A binder for this site had to reconcile two kinds of chemistry: covering exposed aromatic and aliphatic side chains while accommodating the acidic groups around them. The target was a HicB family antitoxin of a type II toxin-antitoxin system from Selenomonadaceae, possibly a single domain of it. All structures were modelled, and every verdict on binding is a prediction from those models, not a measurement.

Target sequence: MAGQHRHQLAVLITSRDRWQLSHPFEKSPHEYSKRYRSQISYASCFPALISWNEEDKTYYVTVPDLENCFTDGATLPEALENATDVLNLMLWSAEHEGEVIPKASSMDAVAKEKADDIITLVVADTEAYQEVMDRENNPIKYVRKKAGLNIKNLAELLGAPYRTVQDWNAGRRMPPKWVQRLIVEKIESAS

Starting 63-residue minibinder, the first incumbent: MKSEEERLESSVKSLAKLLQKLISSFSSSPDFDFGGFSFREYNILARSLKFAQRQLPRRRRRR

Structure prediction before any mutation:
């Protein structure tokens, strides 16, 4: 499950930016509005300190520029994935609460505590993170909106009661995850 | 300047507040069971909270 989410994040970032990176000076009319949304070039990188903890048998990750931004992982890849998750969530939360986001320090400003500590950069893109959260938290609503279907259209497509689909769209009485995947497949095949 | 223990205590409070706010947003869906749905934000915050809670006793031992 975690690896699937990591791959989805990588695909979203790559897919969203691919066209912009290949055609920086040529814009379609729709792309002028997308240029405003293509803020990945302004995404922040924050330095992180990764340190193996022998007592817990885990990699500790801290982001010194943010007070609440730390996590761990049983393996180095897991720790990095968790660090990306917590960094994006903390920045997303600060943006929505109107809190001041500190300027990211350079990697040189982070001191190792132990000789085998790792200092790295963790990427933050809260707009891309919002897309991941929307898709994971309510895949039916997410895909319905992407397909341009209203609730009535979706109910007709599925042969489901309008009120049932209305509840799903609001995050109420959600079916099991495997049913949600089938519904998403049905929506995507009809698009 | 805050001590490491004070920073960890503050982090526990902040993380718990964010978890409460997240849970409150789910309360508008009375038919939805938290136990039957994994919520990404909840899992991220819970991991960080457990990390901070594990560290507090160790920092207090160093006092």
């Amino acid at each position: 499950m975690a690896g699937q989410h990591r791959h989805q994040l990588a695909v979203l970032i790559t897919s969203r930016d691919r066209w912009q990176l290949s055609h920086p000076f040529e814009k379609s009319p729709h792309e002028y509005s997308k240029r405003y949304r293509s803020q990945i070039s302004y995404a922040s990188c924050f330095p992180a300190l990764i340190s193996w903890n022998e007592e817990d048998k885990t990699y500790y990750v801290t982001v010194p520029d943010l007070e609440n931004c730390f996590t761990d992982g049983a393996t180095l890849p897991e720790a990095l994935e968790n660090a990306t998750d917590v960094l994006n969530l903390m920045l997303w939360s600060a943006e929505h609460e109107g809190e001041v986001i500190p300027k990211a320090s350079s990697m040189d400003a982070v001191a190792k505590e132990k000789a085998d500590d790792i200092i790295t950069l963790v990427v933050a893109d809260t707009e891309a993170y919002q897309e991941v959260m929307d898709r994971e938290n309510n895949p039916i609503k997410y895909v319905r909106k992407k397909a341009g279907l209203n609730i009535k259209n979706l109910a007709e497509l599925l042969g489901a009661p309008y009120r049932t689909v209305q509840d799903w769209n609001a995050g109420r009485r959600m079916p099991p995850k495997w049913v949600q995947r089938l519904i998403v497949e049905k929506i995507e095949s009809a698009s | 300047m805050k001590s490491e223990e004070e920073r960890l205590e503050s982090s526990v409070k902040s993380l718990a507040k964010l978890l409460q706010k997240l849970i409150s947003s789910f309360s508008s869906s009375p038919d939805f069971d938290f136990g039957g749905f994994s919520f990404r934000e909840y899992n991220i915050l819970a991991r960080s909270l457990k990390f901070a809670q594990r560290q507090l006793p160790r920092r207090r031992r160093r006092r």

## Trial 1

Tyrosine was put in place of Phe37, a binder loop residue that grazed target Glu136 and Asn137. This was expected to make little difference, and the incumbent stood. In a shifted pose, Tyr37 lay against target Asn137 and Met174 and hydrogen-bonded to the Gly171 backbone. The added hydroxyl may only have traded water for a protein partner.

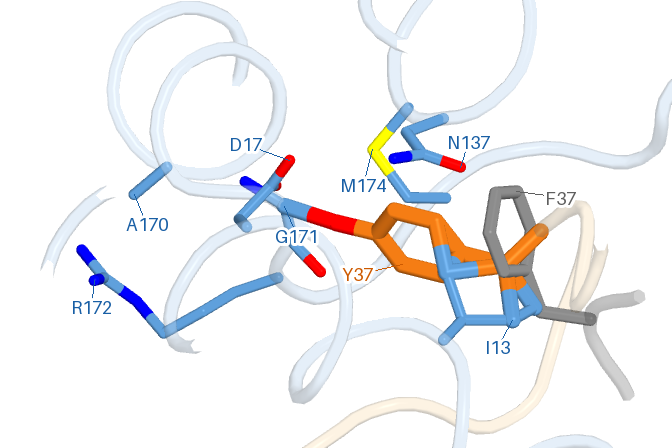
Tyrosine in place of Phe37 near target Asn137, Gly171 and Met174, with the old side chain gray, the new one orange and target residues blue. Here and below, any dashes link polar atoms that lie close in one sampled model; the description keeps to bonds found in a majority of the models.

## Trial 2

Serine went in place of both Phe32, a loop residue brushing target Gly171 and Met174, and Phe51, which rested in helix 2 against target Tyr60, Phe70 and Asp72. The pair was expected to help and entered the incumbent. Ser32 had no lasting contact, whereas Ser51 hydrogen-bonded to the backbone of target Thr71. The binder moved, and its Lys2 and Arg59 formed salt bridges with target Glu67 and Glu113. A small polar residue may suit this strand better than a ring, although neither substitution was isolated.

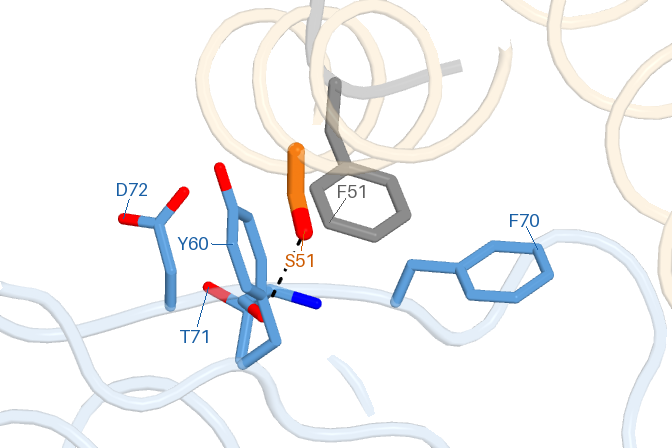
Serine in place of Phe51, with target Tyr60, Phe70, Thr71 and Asp72.

## Trial 3

Alanine was tried in place of Ser48, which hydrogen-bonded from helix 2 to the backbone of target Phe70. The change was expected to help and was carried forward. Ala48 lightly touched target Asn68, Phe70 and Val86, while binder Arg54 switched its salt bridge from Asp72 to Asp56. A helix-favoring methyl group probably suited this close, partly nonpolar spot better than a hydroxyl.

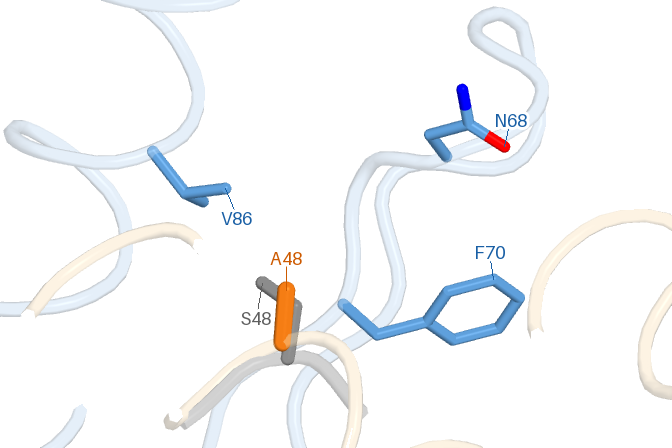
Alanine in place of Ser48, with target Asn68, Phe70 and Val86.

## Trial 4

This trial combined lysine in place of Arg7, which skimmed target Pro64 and its neighbors from helix 1, with valine in place of Arg47, which in helix 2 paired with target Asp72 and leaned on Asn82. Together they were expected to hurt greatly and were dropped. The variant could not be docked reliably. Losing the Asp72 salt bridge is a plausible cause, though Lys7 may have contributed.

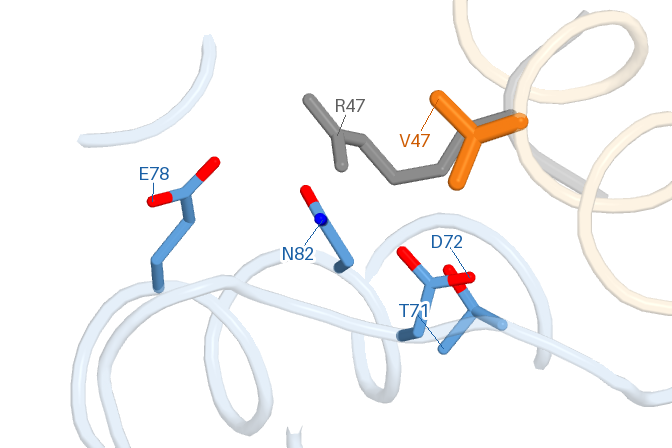
Valine in place of Arg47, with target Asp72, Glu78 and Asn82.

## Trial 5

Tyrosine went in place of Ser11, which hydrogen-bonded from helix 1 to target Asn68 and the Glu67 backbone, and leucine in place of Gly36, a loop residue near target Asn137. The combination was expected to hurt severely and was set aside. Tyr11 lay against target Asn68, Phe70 and Met90 without those hydrogen bonds, and Leu36 reached Lys177. The ring may have displaced helix 1, since binder Leu8 left Phe70, but removing a glycine could also have constrained the loop.

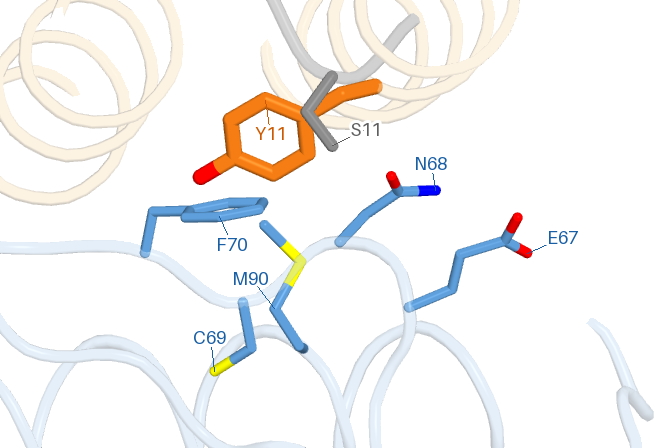
Tyrosine in place of Ser11, with target Glu67, Asn68, Phe70 and Met90.

## Trial 6

Methionine was put in place of Glu4, which sat in helix 1 near the like charge of target Glu113, and threonine in place of Asp33, a loop residue against target Arg173. These were expected to help, and the variant became the incumbent. In the adjusted pose, Met4 settled on target Thr62 and Thr33 just reached Met174. Exchanging repulsion for nonpolar contact at position 4 is a likely reason, though the credit cannot be divided.

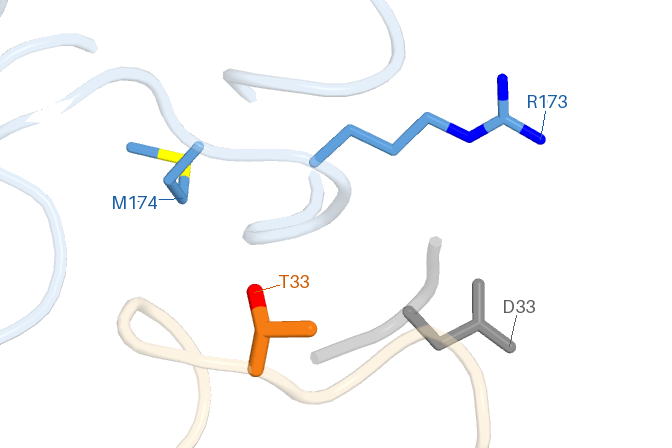
Overlay of threonine in place of Asp33, with target Arg173 and Met174.

## Trial 7

Isoleucine in place of Arg7 accompanied tyrosine in place of Ser11. In the incumbent, Arg7 hydrogen-bonded to the backbone of target Pro64 and Leu66, and Ser11 to Asn68. The pair was expected to hurt badly and was discarded. No dependable complex emerged. Isoleucine cannot donate side-chain hydrogen bonds and tyrosine is far bulkier than serine, so either could have disturbed the grip on this target loop.

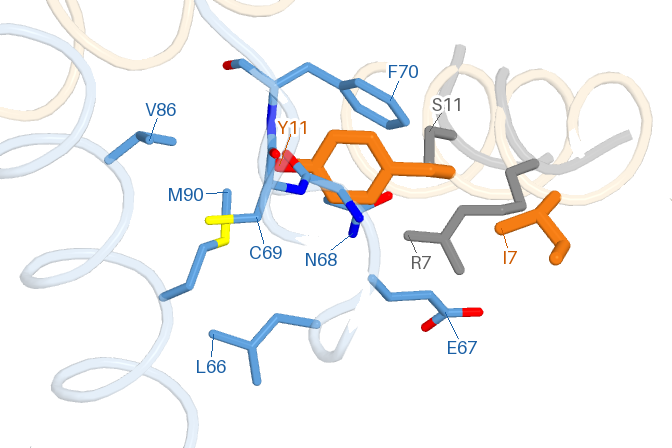
Overlay of isoleucine in place of Arg7 and tyrosine in place of Ser11, with target Leu66, Asn68 and Phe70.

## Trial 8

Methionine was tested in place of Leu45, which met target Leu89 from helix 2. Though conservative, the substitution was expected to hurt greatly, and leucine stayed. The binder's placement became uncertain. Leucine's branched shape may fit here, or support the binder's own fold, better than a flexible unbranched chain.

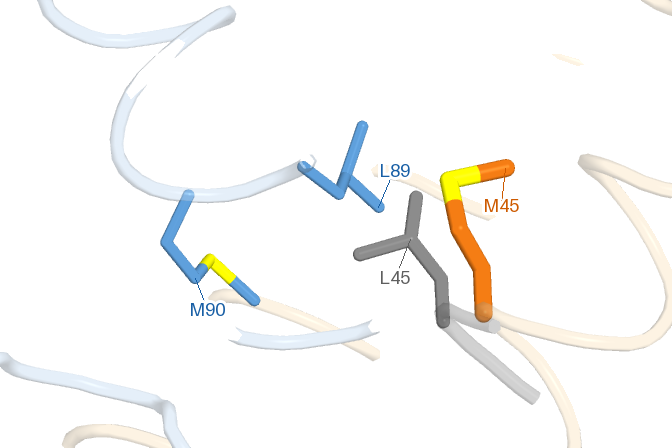
Overlay of methionine in place of Leu45, with target Leu89 and Met90.

## Trial 9

Methionine went in place of Leu8, which covered target Phe70 from helix 1, and glutamate in place of Gly35, a loop residue grazing target Asn137, Gly171 and Met174. They were expected to hurt severely and were not kept. Met8 still touched Phe70, and Glu35 found no stable partner. As the pose shifted, binder Met4 left Thr62 and Arg7 no longer rested on Pro64, suggesting that one or both changes unseated helix 1.

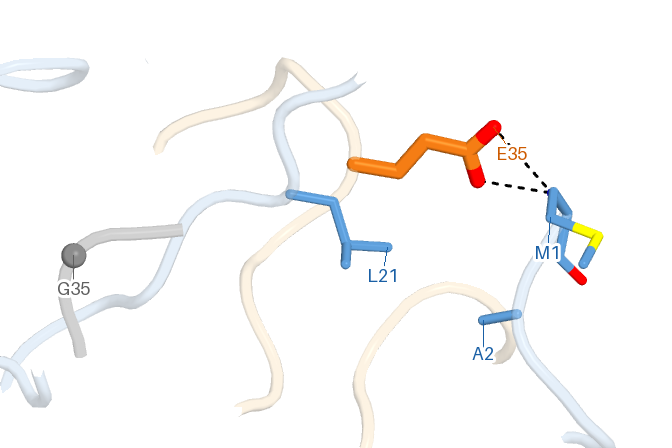
Overlay of glutamate in place of Gly35, with target Met1, Ala2 and Leu21.

## Trial 10

Alanine was put in place of Ser27, a helix 1 residue with no persistent target contact. It was expected neither to help nor to hurt, so serine remained. The pose moved, but Ala27 also stayed clear of the target, which probably explains the indifference.

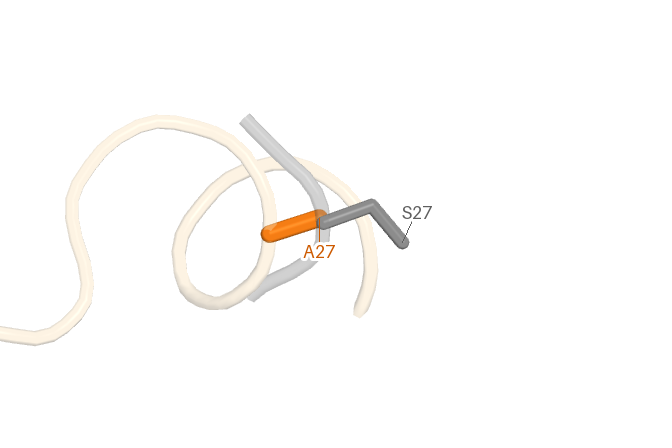
Alanine in place of Ser27, with no target residue near enough to draw.

## Trial 11

Leucine was tried in place of Ala48, which lightly touched target Asn68, Phe70 and Val86. This was expected to hurt greatly, and alanine was retained. Modelling gave no trustworthy pose. Serine and alanine had both fitted here, so leucine was probably too large for the gap.

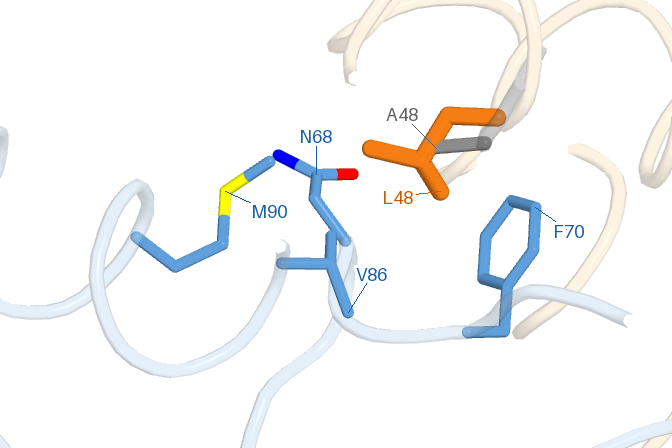
Leucine in place of Ala48, with target Asn68, Phe70, Val86 and Met90.

## Trial 12

Valine went in place of Ile44, which nestled from helix 2 against target Asp85, Val86 and Leu89, and glutamate in place of Arg47, the partner of target Asp72. The variant was expected to hurt binding badly and was rejected. It had no well-defined docking position. Valine would shorten a nonpolar contact and glutamate would set acid against acid, but their effects were not separated.

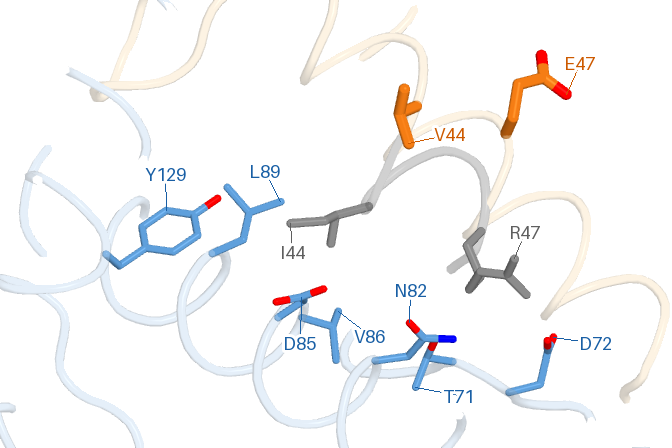
Overlay of valine in place of Ile44 and glutamate in place of Arg47, with target Asp72, Asp85, Val86 and Leu89.

## Trial 13

Asparagine was put in place of Ser14, which brushed target Asn68 from helix 1, and aspartate in place of Glu41, which lay on target Leu89 from helix 2. Jointly they were expected to hurt severely, leaving the incumbent unchanged. Asn14 remained marginal, while Asp41 left Leu89, hydrogen-bonded to target Tyr129 and touched Met133. Binder Arg40 lost its salt bridge to Glu136 in the shifted pose. Glutamate's extra methylene may have been needed to cover Leu89, though Asn14 cannot be excluded.

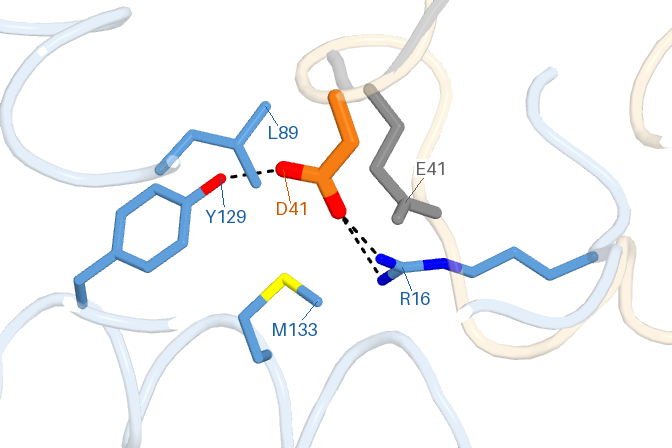
Overlay of aspartate in place of Glu41, with target Leu89, Tyr129 and Met133.

## Trial 14

Tyrosine was tested in place of Ser10, a helix 1 residue without a regular target partner. It was expected to hurt greatly and was not adopted. No convincing complex was obtained. The contacts do not explain this, although a ring might crowd the nearby target loop.

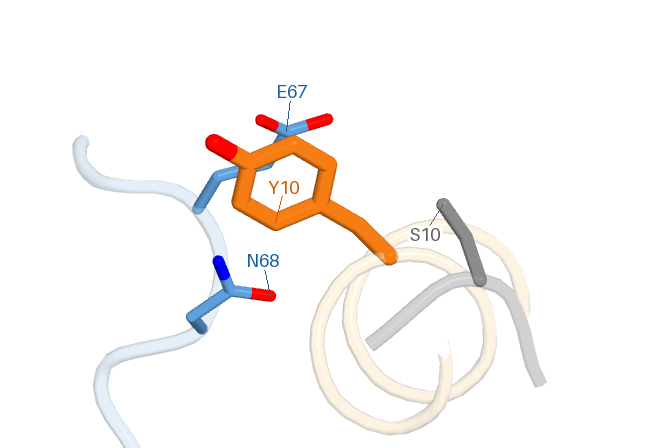
Overlay of tyrosine in place of Ser10, with target Glu67 and Asn68.

## Trial 15

Lysine went in place of Arg54, which formed a salt bridge from helix 2 to target Asp56. Little change in binding was expected, and arginine was kept. Lys54 only skimmed target Asp56 and Tyr60, while binder Ser51 moved its hydrogen bond from Thr71 to Asp72. The salt bridge seemed dispensable, perhaps because the positive charge remained.

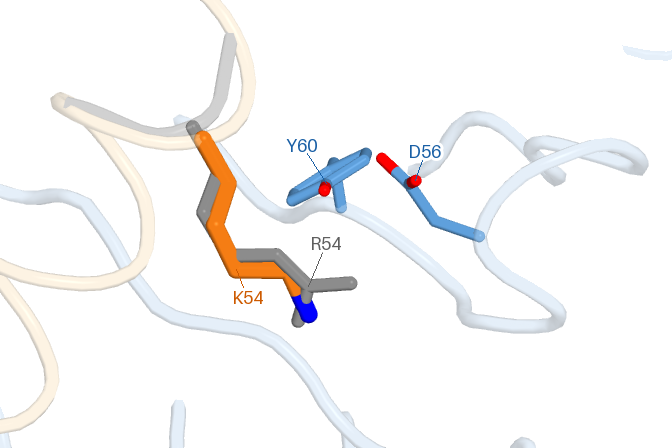
Lysine in place of Arg54, with target Asp56 and Tyr60.

## Trial 16

Tyrosine in place of Phe37, then just touching target Asn137, was combined with methionine in place of Leu45, the neighbor of target Leu89. The pair was expected to hurt badly and was dropped. Tyr37 grazed target Arg6 and Asn137, and Met45 kept contact with Leu89, but the binder shifted and its Ser11 lost the hydrogen bond to the Asn68 backbone. The earlier single substitutions point to Met45 as the likelier cause.

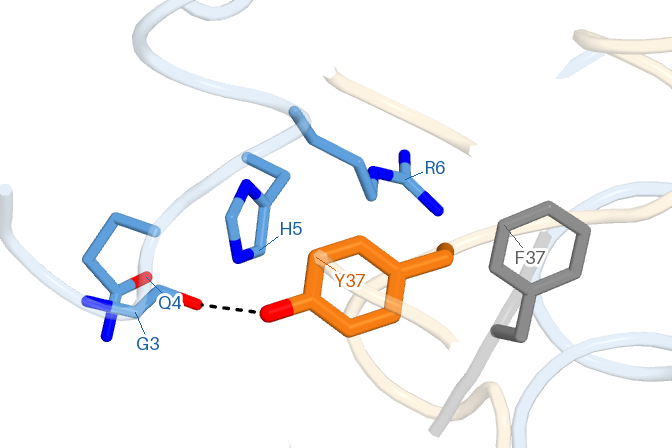
Tyrosine in place of Phe37, with target Gly3, Gln4, His5 and Arg6.

## Trial 17

Methionine was put in place of Leu18, which made glancing contact from helix 1 with target Asn68. The expected effect was negligible, and the incumbent stood. Despite a shift in pose, Met18 touched Asn68 just as lightly, suggesting that this peripheral position accepts either shape.

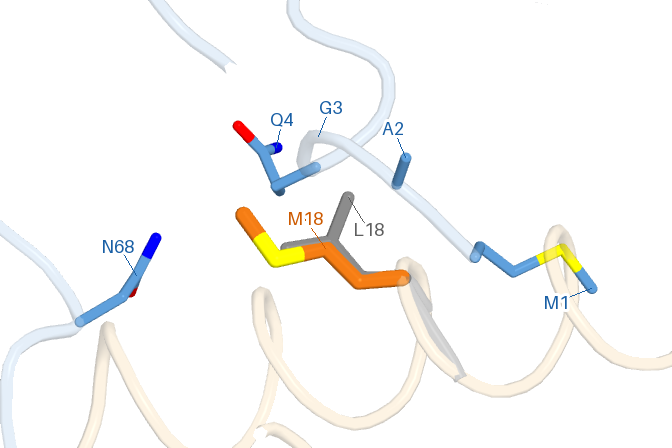
Overlay of methionine in place of Leu18, with target Asn68 and Met1 to Gln4.

## Trial 18

Serine was tried in place of Gln55, which lay across target Tyr60 from helix 2. It was expected to hurt greatly and was discarded. The variant could not be placed with confidence. Serine was probably too short to cover the aromatic ring.

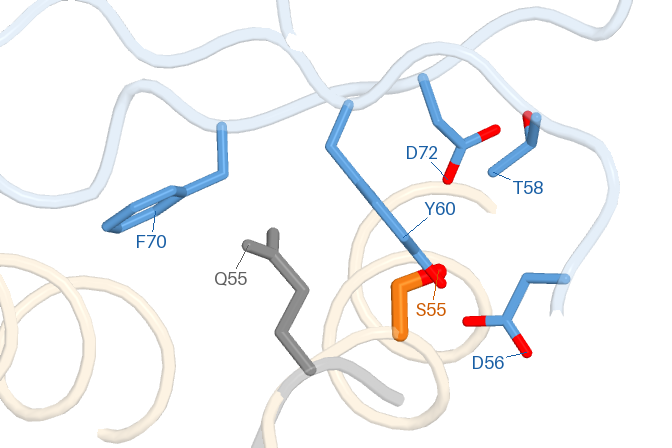
Overlay of serine in place of Gln55, with target Asp56, Tyr60 and Phe70.

## The final design and the target's preferences

The best design came from trial 6 and carried Met4, Ser32, Thr33, Ala48 and Ser51. Its interface was modelled with confidence, and it was predicted to bind far better than the starting design.

Final sequence: MKSMEERLESSVKSLAKLLQKLISSFSSSPDSTFGGFSFREYNILARALKSAQRQLPRRRRRR

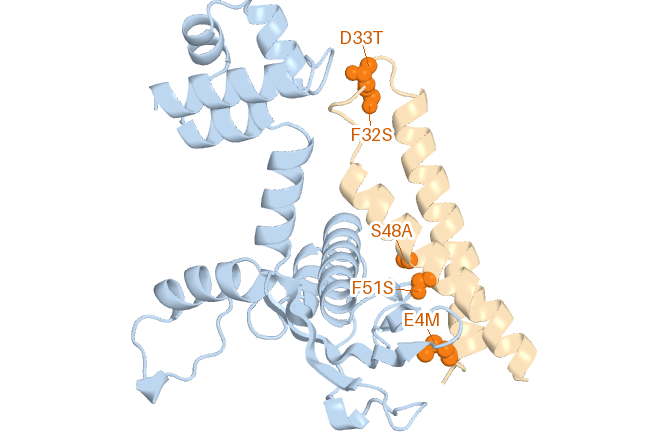
The final complex, with the target pale blue, the binder pale orange and side chains that differ from the start as orange spheres.

The predictions favored an interface carried by both binder helices. In helix 1, Arg7 and a small Ser11 supplied hydrogen bonds to the target loop from Pro64 to Asn68, Leu8 covered Phe70, and uncharged Met4 met Thr62. In helix 2, Glu41, Ile44 and Leu45 gathered around target Leu89, a small alanine suited position 48, Ser51 engaged the Thr71 backbone, and the long Gln55 covered Tyr60. Binder arginines 40, 47, 54, 58, 59 and 61 answered the surrounding acids: Glu136, Asp72, Asp56, Glu55 and Glu113.

Single substitutions argued most clearly against bulk at binder positions 10 and 48, methionine at 45 and a short side chain at 55. Paired substitutions suggested, less firmly, avoiding a ring at 11, acid at 4 or 47, shorter residues at 41 and 44, and the loss of Arg7 or the loop glycines 35 and 36. Conservative changes at 18, 27, 37 and 54 were predicted to matter little.